The target is a DUF2218 domain-containing protein from Catenulispora.

Target sequence: MPTAEGHVPTDRASRYLQQLCSHASRMRHVGIGIGHAAHRGPSVEATSDSTGRITRGSARCDLTASPTALVLHVTADDEEQLRALQEAVTRTLERAGRRDGLKVVWE

Starting antibody Fv, with VH and VL each numbered sequentially: VH: QVQLVESGAEVKKPGSSVKVSCKASGGSFKYAGYSWVRQAPGRGLEWMGRFYPLPGTANYAQNFPGRVTITADKSTSTVYMELRSLTSDDTAVYYCARPGDSIDRVVWGQGTMVTVSS VL: AIRMTQSPSTLSASVGDRVTITCRASQTVDDYLAWYQQKPGKAPKLLIYDASNLASGVPSRFSGSGSGTEFTLTISSLQPDDFATYYCQQSDDGLRPTFGQGTRLEIK

Predicted complex (target, then binder):
């Protein structure tokens, strides 16, 4: 399975994680995918005070807030889904973090 | 635990420059933001700028136009602040700071006194 | 840059007093506000983050409140260890955080 790791350097990673989970919760789309997860909109959930998960079809991004960065771990069934979720997460975080000048750095 | 150790006190002439170092230990170097804050004798704190080793970008306060450069050397886990075109108004203690091991901690260097006199 | 103005600039008080220090921002900073304590010859120490969250190891007599443009730091019963200078700092503009000018708390 293709994977990617990214970092978002910031001293308020936990705050961005909480904001992301709160916003997605209010805008969660109700998917109807009878046996077809790839057409469902992304879901975002906090899995603890400092962890969260974004799911889109077979692609998943695990988020971990540290004191210095928001850490991103993406897995997907193929490179196209991997790249698509990386791009979506990058756009979302850099837009939300415009006042801090957030940058997602993929390794 | 994270520690920051700064270079020793400096005495400088007006018009020259100073480069203060800040050596980090006890934590991840490349993901933290490193800030420089100065304090003139008897005065308040003044934020100067911040550098992120990853991705290698800096942000500077507007009241030091073109005079401050913050850099880092990852091989030595050291951040540097260079202040150019010194005047007596730049006499101050210069602190480096970064986030600690938890969300509610900030780690500071011990401060570096820079004295600018003719 | 966002200007942070503290009042008063100097405050004289006695052990046991309730003390309030205020910080005003030139524009909204939501709750992106921190309070620092500094003693002579020492680096600043974080007391409060995100306007109202007490940092670990800070005594519960310290509290912060406010949002937007108006913020307060309160010490409910002043102790000898609390005589220091206090600074607010906004980080709503995370590219250019700014400090207030400071409030010096002196023993009366």
């Amino acid at each position: 399975m293709p994977t990617a790791e990214g970092h978002v350097p910031t001293d308020r990673a936990s705050r961005y994680l909480q904001q992301l989970c709160s916003h997605a919760s209010r805008m969660r789309h109700v998917g109807i995918g009878i046996g077809h997860a790839a057409h469902r909109g992304p879901s975002v959930e906090a899995t603890s005070d400092s962890t969260g998960r974004i799911t889109r079809g077979s692609a998943r991004c695990d988020l971990t807030a540290s004191p210095t960065a928001l850490v991103l771990h993406v897995t997907a069934d193929d490179e196209e889904q991997l790249r698509a979720l990386q791009e979506a997460v990058t756009r979302t975080l850099e837009r939300a973090g415009r006042r801090d000048g957030l940058k997602v750095v993929w390794e | 635990q994270v520690q920051l150790v700064e270079s020793g006190a400096e005495v400088k002439k007006p018009g020259s420059s100073v480069k203060v170092s800040c050596k980090a230990s006890g934590g991840s170097f490349k993901y933290a933001g490193y800030s420089w804050v100065r304090q003139a004798p008897g005065r308040g704190l003044e934020w100067m700028g911040r550098f992120y080793p990853l991705p290698g970008t800096a942000n500077y306060a507007q009241n030091f136009p073109g005079r401050v450069t913050i850099t880092a050397d990852k091989s030595t886990s050291t951040v540097y602040m260079e202040l150019r075109s010194l005047t007596s108004d730049d006499t101050a203690v210069y602190y480096c700071a970064r986030p600690g091991d938890s969300i509610d901690r900030v780690v500071w260097g011990q401060g570096t006194m820079v004295t600018v006199s003719s | 840059a966002i200007r942070m103005t503290q009042s008063p600039s100097t405050l004289s008080a006695s052990v046991g007093d309730r003390v309030t220090i205020t910080c005003r921002a030139s524009q909204t900073v939501d709750d992106y506000l921190a309070w620092y304590q500094q003693k002579p010859g020492k680096a600043p120490k974080l007391l409060i983050y995100d306007a109202s969250n007490l940092a670990s190891g800070v005594p519960s007599r310290f509290s912060g409140s406010g949002s937007g443009t108006e913020f307060t730091l309160t010490i409910s019963s002043l102790q000898p260890d609390d005589f220091a200078t206090y600074y607010c700092q906004q980080s709503d503009d995370g590219l250019r955080p700014t400090f207030g000018q400071g409030t010096r708390l002196e023993i009366k």

All structures and effects on binding here are computed estimates, and none has been tested experimentally.

The first design substitutes L to V at position 54 of VH, in CDR-H2, where the leucine rests against target V105. Following this substitution, the Fv is predicted to bind more strongly, and the valine is carried forward. It still reaches V105, and neighboring VH P55 now meets target K103. The shorter side chain probably lets the loop settle closer.

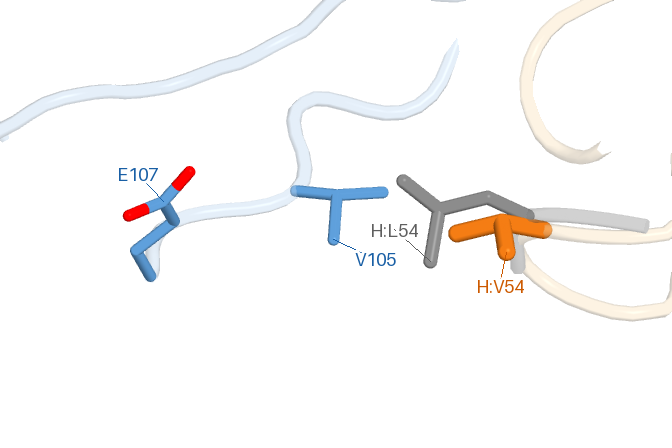
VH L to V at position 54, old side chain gray and new orange, with target V105 and E107 in blue. Dashes in these pictures mark polar contacts in a single prediction; the text counts only contacts that most of the models share.

Next come S to K at position 102 and R to S at position 105 of VH, in CDR-H3. The serine grazes target P67, and the arginine has no lasting contact. This variant's modeled binding far outperforms the best design so far, and both substitutions stay. The new residues touch no more than the old, but VH I103 now lies against target S66 and P67. That suggests a repositioned loop, though neither substitution can be credited alone.

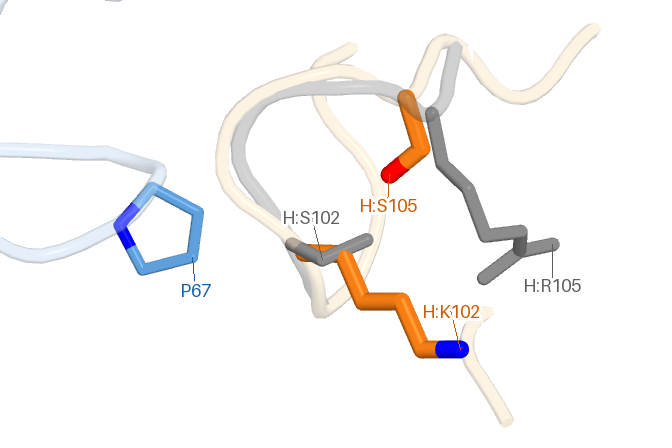
VH S to K at position 102 and R to S at position 105, with target P67.

In CDR-H1, A to S at position 32 of VH changes an alanine that sits against target T68. On this prediction, the substitution would make binding weaker, so alanine stays. Serine still meets T68, but VH Y52 loses target T10 and VL D50 stops packing against target R15. The added hydroxyl may shift how the whole Fv sits.

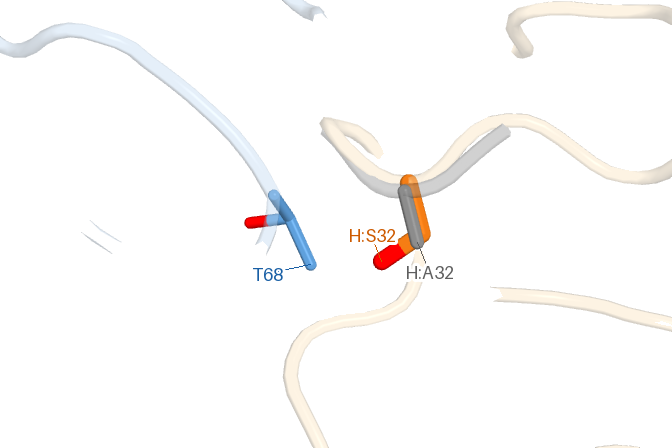
VH A to S at position 32, with target T68.

The next design pairs Y to F at position 32 with L to F at position 95, both in VL. The CDR-L1 tyrosine lies against target R12, R15 and R99 and hydrogen bonds to R15, Q19 and R99; the CDR-L3 leucine touches target D100. Predicted binding is greatly diminished, and the pair is dropped. VL F32 keeps only the packing on R12 and R15, VL F95 spreads across target R99, D100 and G101, and VL D30 loses its salt bridge to R99. The missing hydroxyl, the added bulk or both could be responsible.

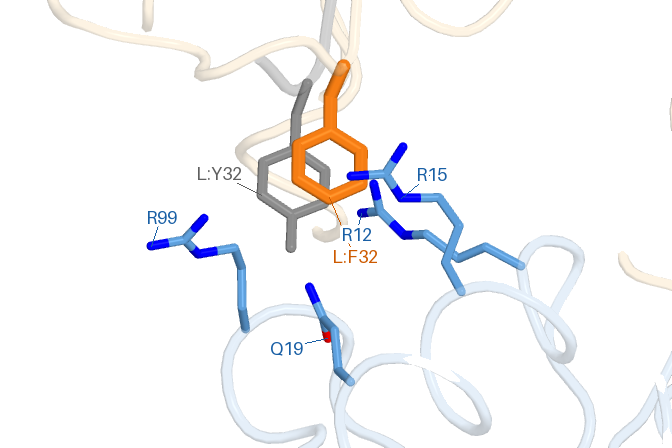
VL Y to F at position 32, with target R12, R15, Q19 and R99.

In CDR-L3, D to G at position 92 and D to A at position 93 remove adjacent VL carboxylates. D92 makes a salt bridge and a backbone hydrogen bond to target R99, which D93 only brushes. With these substitutions the Fv is expected to bind more weakly, and neither is kept. Both new residues hardly reach R99, VL Y32 lets go of it too, and VH I103 loses target S66. A looser hold on the arginine is the likely cost.

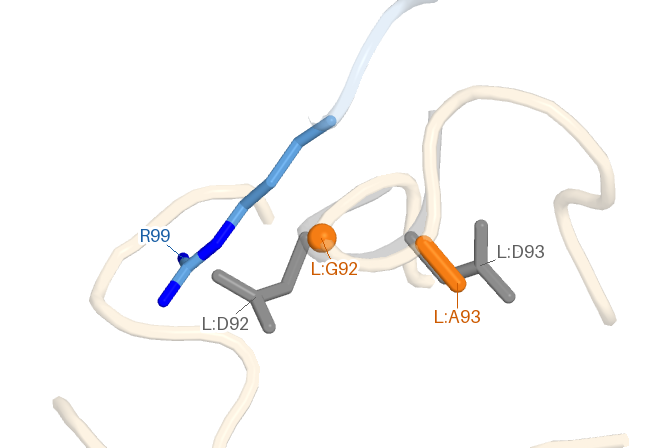
VL D to G at position 92 and D to A at position 93, with target R99.

Back in CDR-L1, VL takes D to T at position 31 and Y to G at position 32. The aspartate pairs with target R15, beside the tyrosine's contacts with target R12, R15, Q19 and R99. Computed binding falls far below that of the best design so far, which stands. Neither new residue holds a contact, VL D50 stops packing against R15, and VL D92 loses its backbone bond to R99. Without the ring and the charge, the arginines probably have little to settle against.

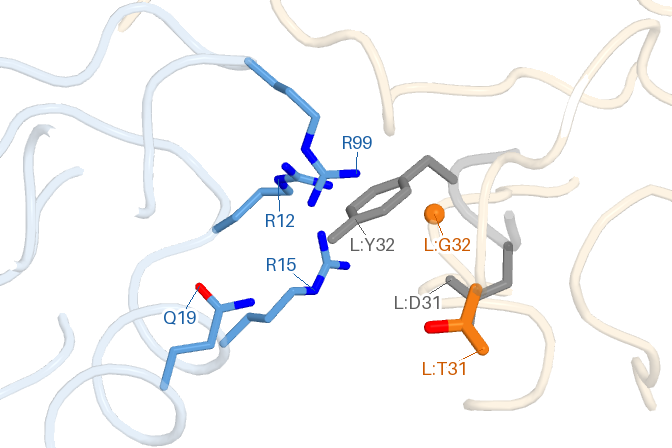
VL D to T at position 31 and Y to G at position 32, with target R12, R15, Q19 and R99.

Another design substitutes D to I at both positions 50 and 92 of VL. D50, in CDR-L2, forms a salt bridge with target R15, as D92 does with target R99. On this prediction, binding would be much weaker, and the aspartates remain. The modeled complex has no reliable arrangement from which to read contacts, but hydrocarbon side chains would plausibly leave the arginines' charges poorly compensated.

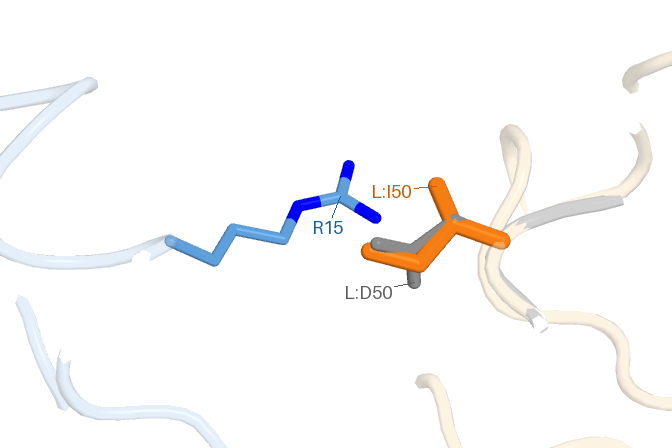
VL D to I at position 50, overlaid on the earlier design's pose, with target R15.

In CDR-H3, G to S at position 100 of VH adds a side chain where glycine just skims target P67. Modeled binding is diminished, so glycine is retained. The serine only brushes target P67 and T68, while VH I103 comes off target S66. The loop may need glycine's conformational freedom to place that isoleucine.

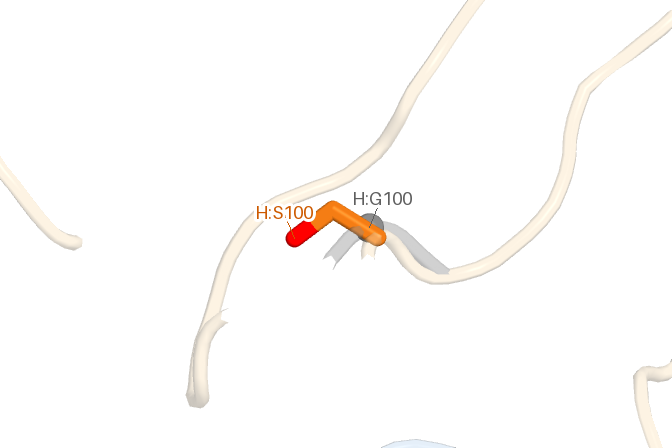
VH G to S at position 100, with no target residue near enough to draw.

Next door, P to H at position 99 of VH replaces a proline lying against target D11 and T68. Following this substitution, the Fv is predicted to bind far more weakly, and it is set aside. No dependable pose emerges. Histidine is larger and lacks proline's backbone constraint, and either difference could spoil the fit.

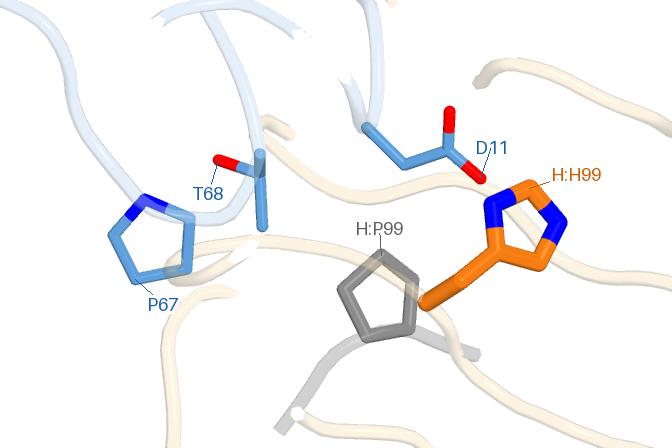
VH P to H at position 99, overlaid on the earlier design's pose, with target D11, P67 and T68.

A design spanning both chains combines Y to E at position 52 of VH with D to A at position 31 of VL. The CDR-H2 tyrosine covers target P9 and T10, and the aspartate pairs with target R15. The variant's predicted binding badly underperforms the best design so far, and it is discarded. Its placement on the target is uncertain. It presumably gives up both aromatic packing and a charge pair, and their costs cannot be separated.

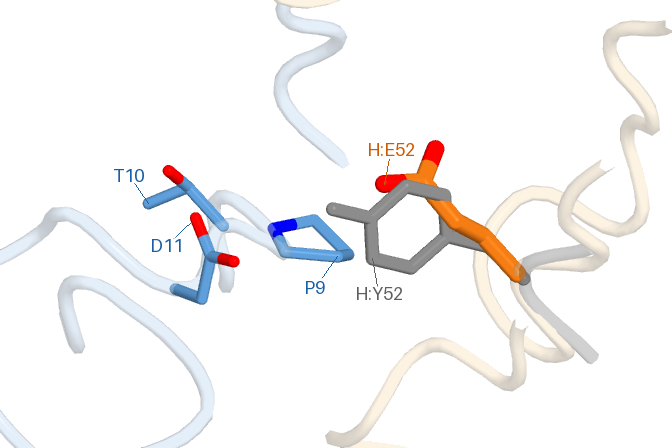
VH Y to E at position 52, overlaid on the earlier design's pose, with target P9, T10 and D11.

Within CDR-H2, VH then takes Y to F at position 52 and P to T at position 55. The tyrosine contacts target P9 and T10, the proline target K103 and V105. By this estimate, the pair would weaken binding, so it is not adopted. Phenylalanine keeps P9 but loses T10, and threonine scarcely reaches the proline's partners. VH V54 picks up P9, apparently too little to offset the lost packing.

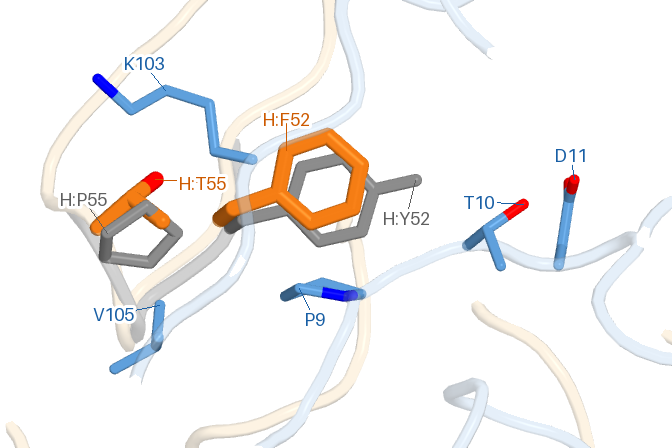
VH Y to F at position 52 and P to T at position 55, with target P9, T10, D11, K103 and V105.

In VL, D to V at position 50 comes with S to Y at position 91. The aspartate pairs with target R15, while the CDR-L3 serine hydrogen bonds to target R12, through both backbone and side chain. Computed binding is sharply diminished, and both original residues stay. The model finds no convincing pose; lost charge near R15 and crowding near R12 are both plausible causes.

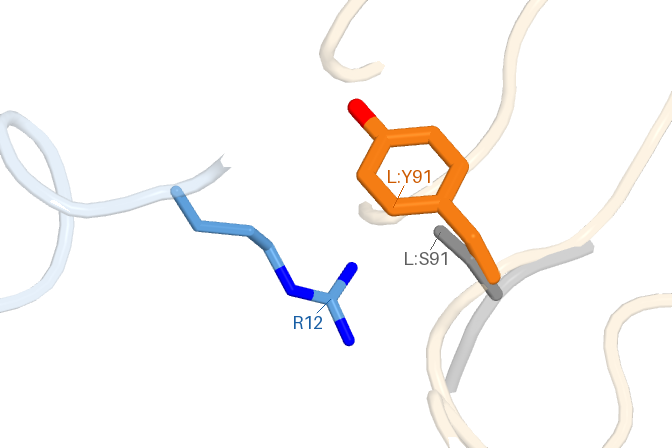
VL S to Y at position 91, overlaid on the earlier design's pose, with target R12.

A single substitution, S to D at position 91 of VL, puts an acid where the serine bonds to target R12. The resulting Fv is expected to bind far more weakly, so serine remains. The aspartate keeps the backbone bond and does form a salt bridge with R12, but it also sits close to target D11, and VL Y32 loses its hydrogen bond to target R99. Repulsion between the carboxylates probably outweighs the new pairing.

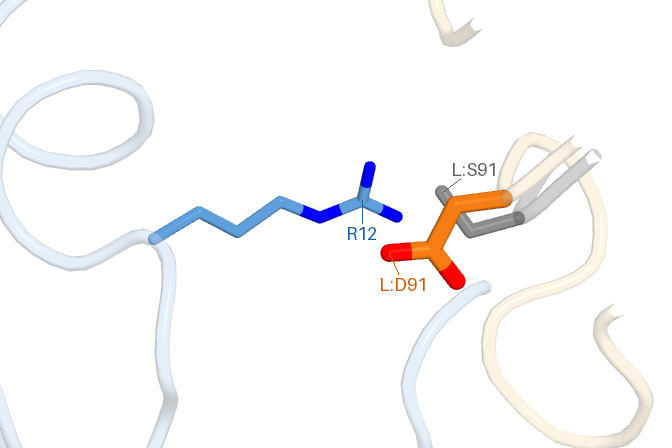
VL S to D at position 91, with target R12.

Next, D to S at position 31 and D to Y at position 92 replace VL aspartates that form salt bridges with target R15 and R99, respectively. Modeled binding roughly parallels that of the best design so far, which is retained. The serine hydrogen bonds to R15, and the tyrosine lies against R99 with the backbone bond intact. These contacts seem to compensate for the salt bridges, even though VL D30 and Y32 both disengage from R99.

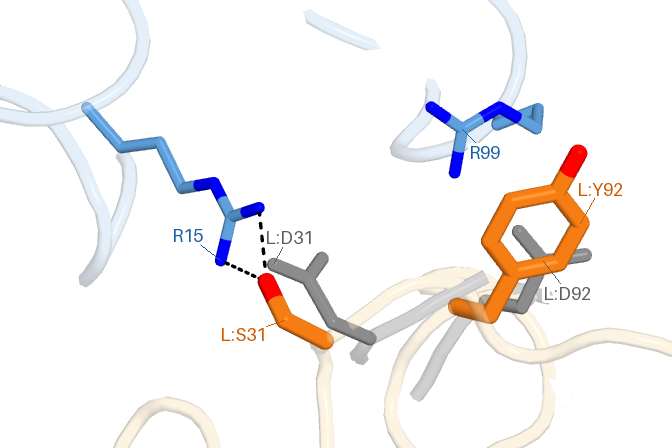
VL D to S at position 31 and D to Y at position 92, with target R15 and R99.

The next design joins R to Q at position 50 of VH with S to N at position 91 of VL. The CDR-H2 arginine only grazes target D100, and the serine holds target R12. On this prediction, the pair would make binding much weaker, and it is dropped. Glutamine has no stable contact, asparagine keeps only the backbone bond to R12, and VL Y32 and D92 lose contacts with target R99. Asparagine may fit the serine's space poorly, though the VH substitution could also contribute.

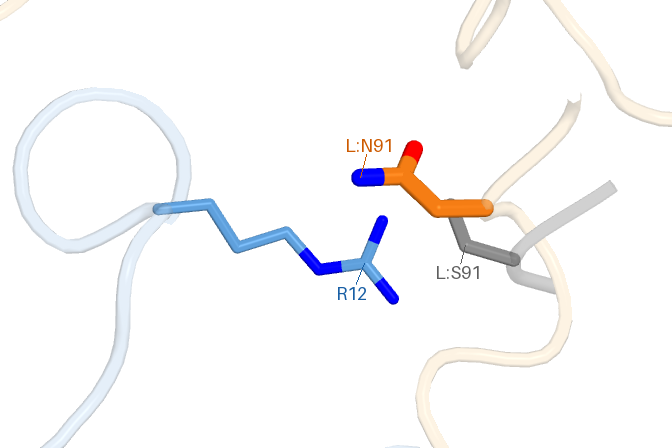
VL S to N at position 91, with target R12.

Then Y to N at position 34 of VH accompanies D to G at position 92 of VL. The CDR-H1 tyrosine has no persistent target contact; the aspartate has its salt bridge and backbone bond to target R99. Predicted binding is enhanced, and both substitutions are carried forward. Glycine keeps the backbone bond this time, although VL Y32 no longer hydrogen bonds to R99. The asparagine makes no steady contact, yet VH Y31 gains packing against target P9 and A69, and VH I103 against target A65. The VH loops may be seating more closely. Since the earlier glycine design had a different partner substitution, neither effect is isolated.

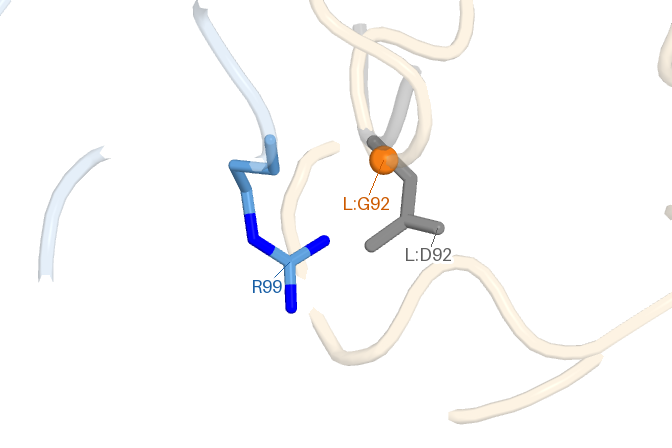
VL D to G at position 92, with target R99.

On that background come I to V at position 103 of VH and Y to W at position 32 of VL. The isoleucine covers target A65, S66 and P67, and the tyrosine lies against target R12, R15 and R99. Following these substitutions, the Fv is predicted to bind about as strongly as before, and they are not adopted. Valine trades A65 for target S14, and tryptophan adds target Y16. R12 leaves VL S91 for salt bridges with VH D104 and VL D50, so gains and losses appear to cancel.

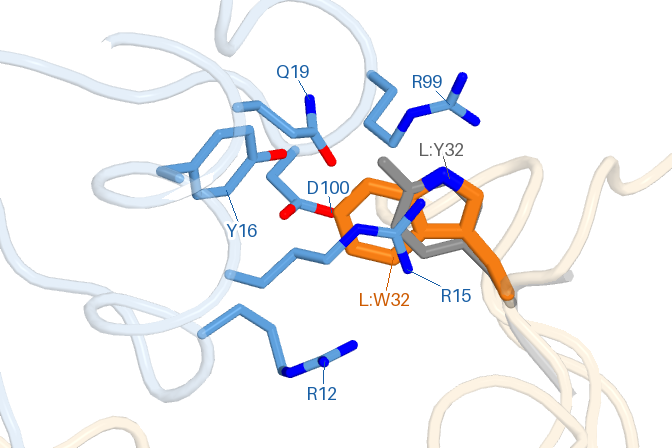
VL Y to W at position 32, with target R12, R15, Y16, Q19, R99 and D100.

Made alone, Y to F at position 32 of VL removes the hydroxyl from the ring lying against target R12, R15 and R99. Computed binding about matches that of the best design so far, and tyrosine stays. Phenylalanine keeps the same packing, so the ring seems to be what matters here. That casts suspicion on VL F95 in the earlier pair, although the tyrosine then made hydrogen bonds that it now lacks.

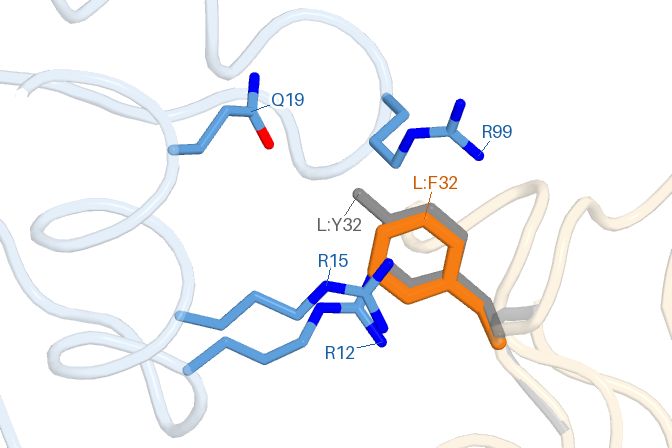
VL Y to F at position 32, with target R12, R15, Q19 and R99.

The best design overall carries, in VH, Y to N at position 34, L to V at position 54, S to K at position 102 and R to S at position 105, and in VL, D to G at position 92. It is predicted to bind far better than the starting Fv, with a confidently modeled interface.

Final sequence: VH: QVQLVESGAEVKKPGSSVKVSCKASGGSFKYAGNSWVRQAPGRGLEWMGRFYPVPGTANYAQNFPGRVTITADKSTSTVYMELRSLTSDDTAVYYCARPGDKIDSVVWGQGTMVTVSS VL: AIRMTQSPSTLSASVGDRVTITCRASQTVDDYLAWYQQKPGKAPKLLIYDASNLASGVPSRFSGSGSGTEFTLTISSLQPDDFATYYCQQSGDGLRPTFGQGTRLEIK

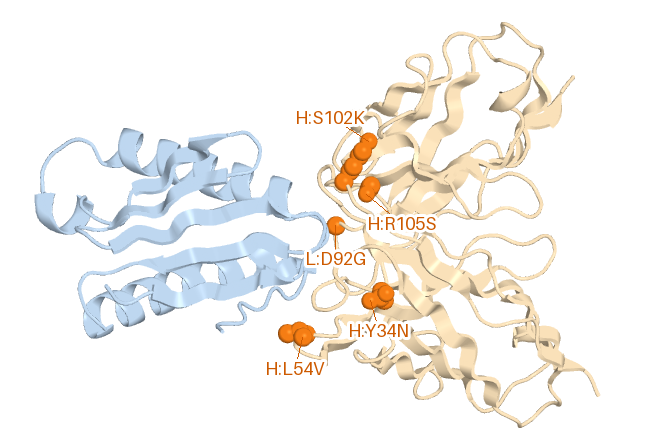
The final complex, target pale blue and binder pale orange, with side chains that differ from the start as orange spheres.

The predictions favor a VL that surrounds target R12, R15 and R99 with an aromatic ring at position 32 and acids at positions 30, 31 and 50. A small serine suits VL position 91, where an acid comes too near target D11. Backbone bonds from VL G92, G94 and L95 hold R99, so position 92 needs no charge, and serine can serve at VL position 31, at least alongside tyrosine at 92. Designs that strip away the ring, put aliphatic residues at VL position 50 or enlarge VL position 91 or 95 are disfavored, though mostly on the evidence of paired substitutions.

In VH, the predictions favor close packing: Y31 against target H7, P9 and A69, Y52 over target P9 and T10, compact V54 and P55 at target V105, and a branched hydrophobic residue at position 103 against target S66 and P67. VH A32, P99 and G100 are best left as they are, since the larger, more polar replacement tried at each weakens modeled binding. The favored designs also change VH positions 34, 102 and 105, which hardly touch the target and may help by positioning the residues that do.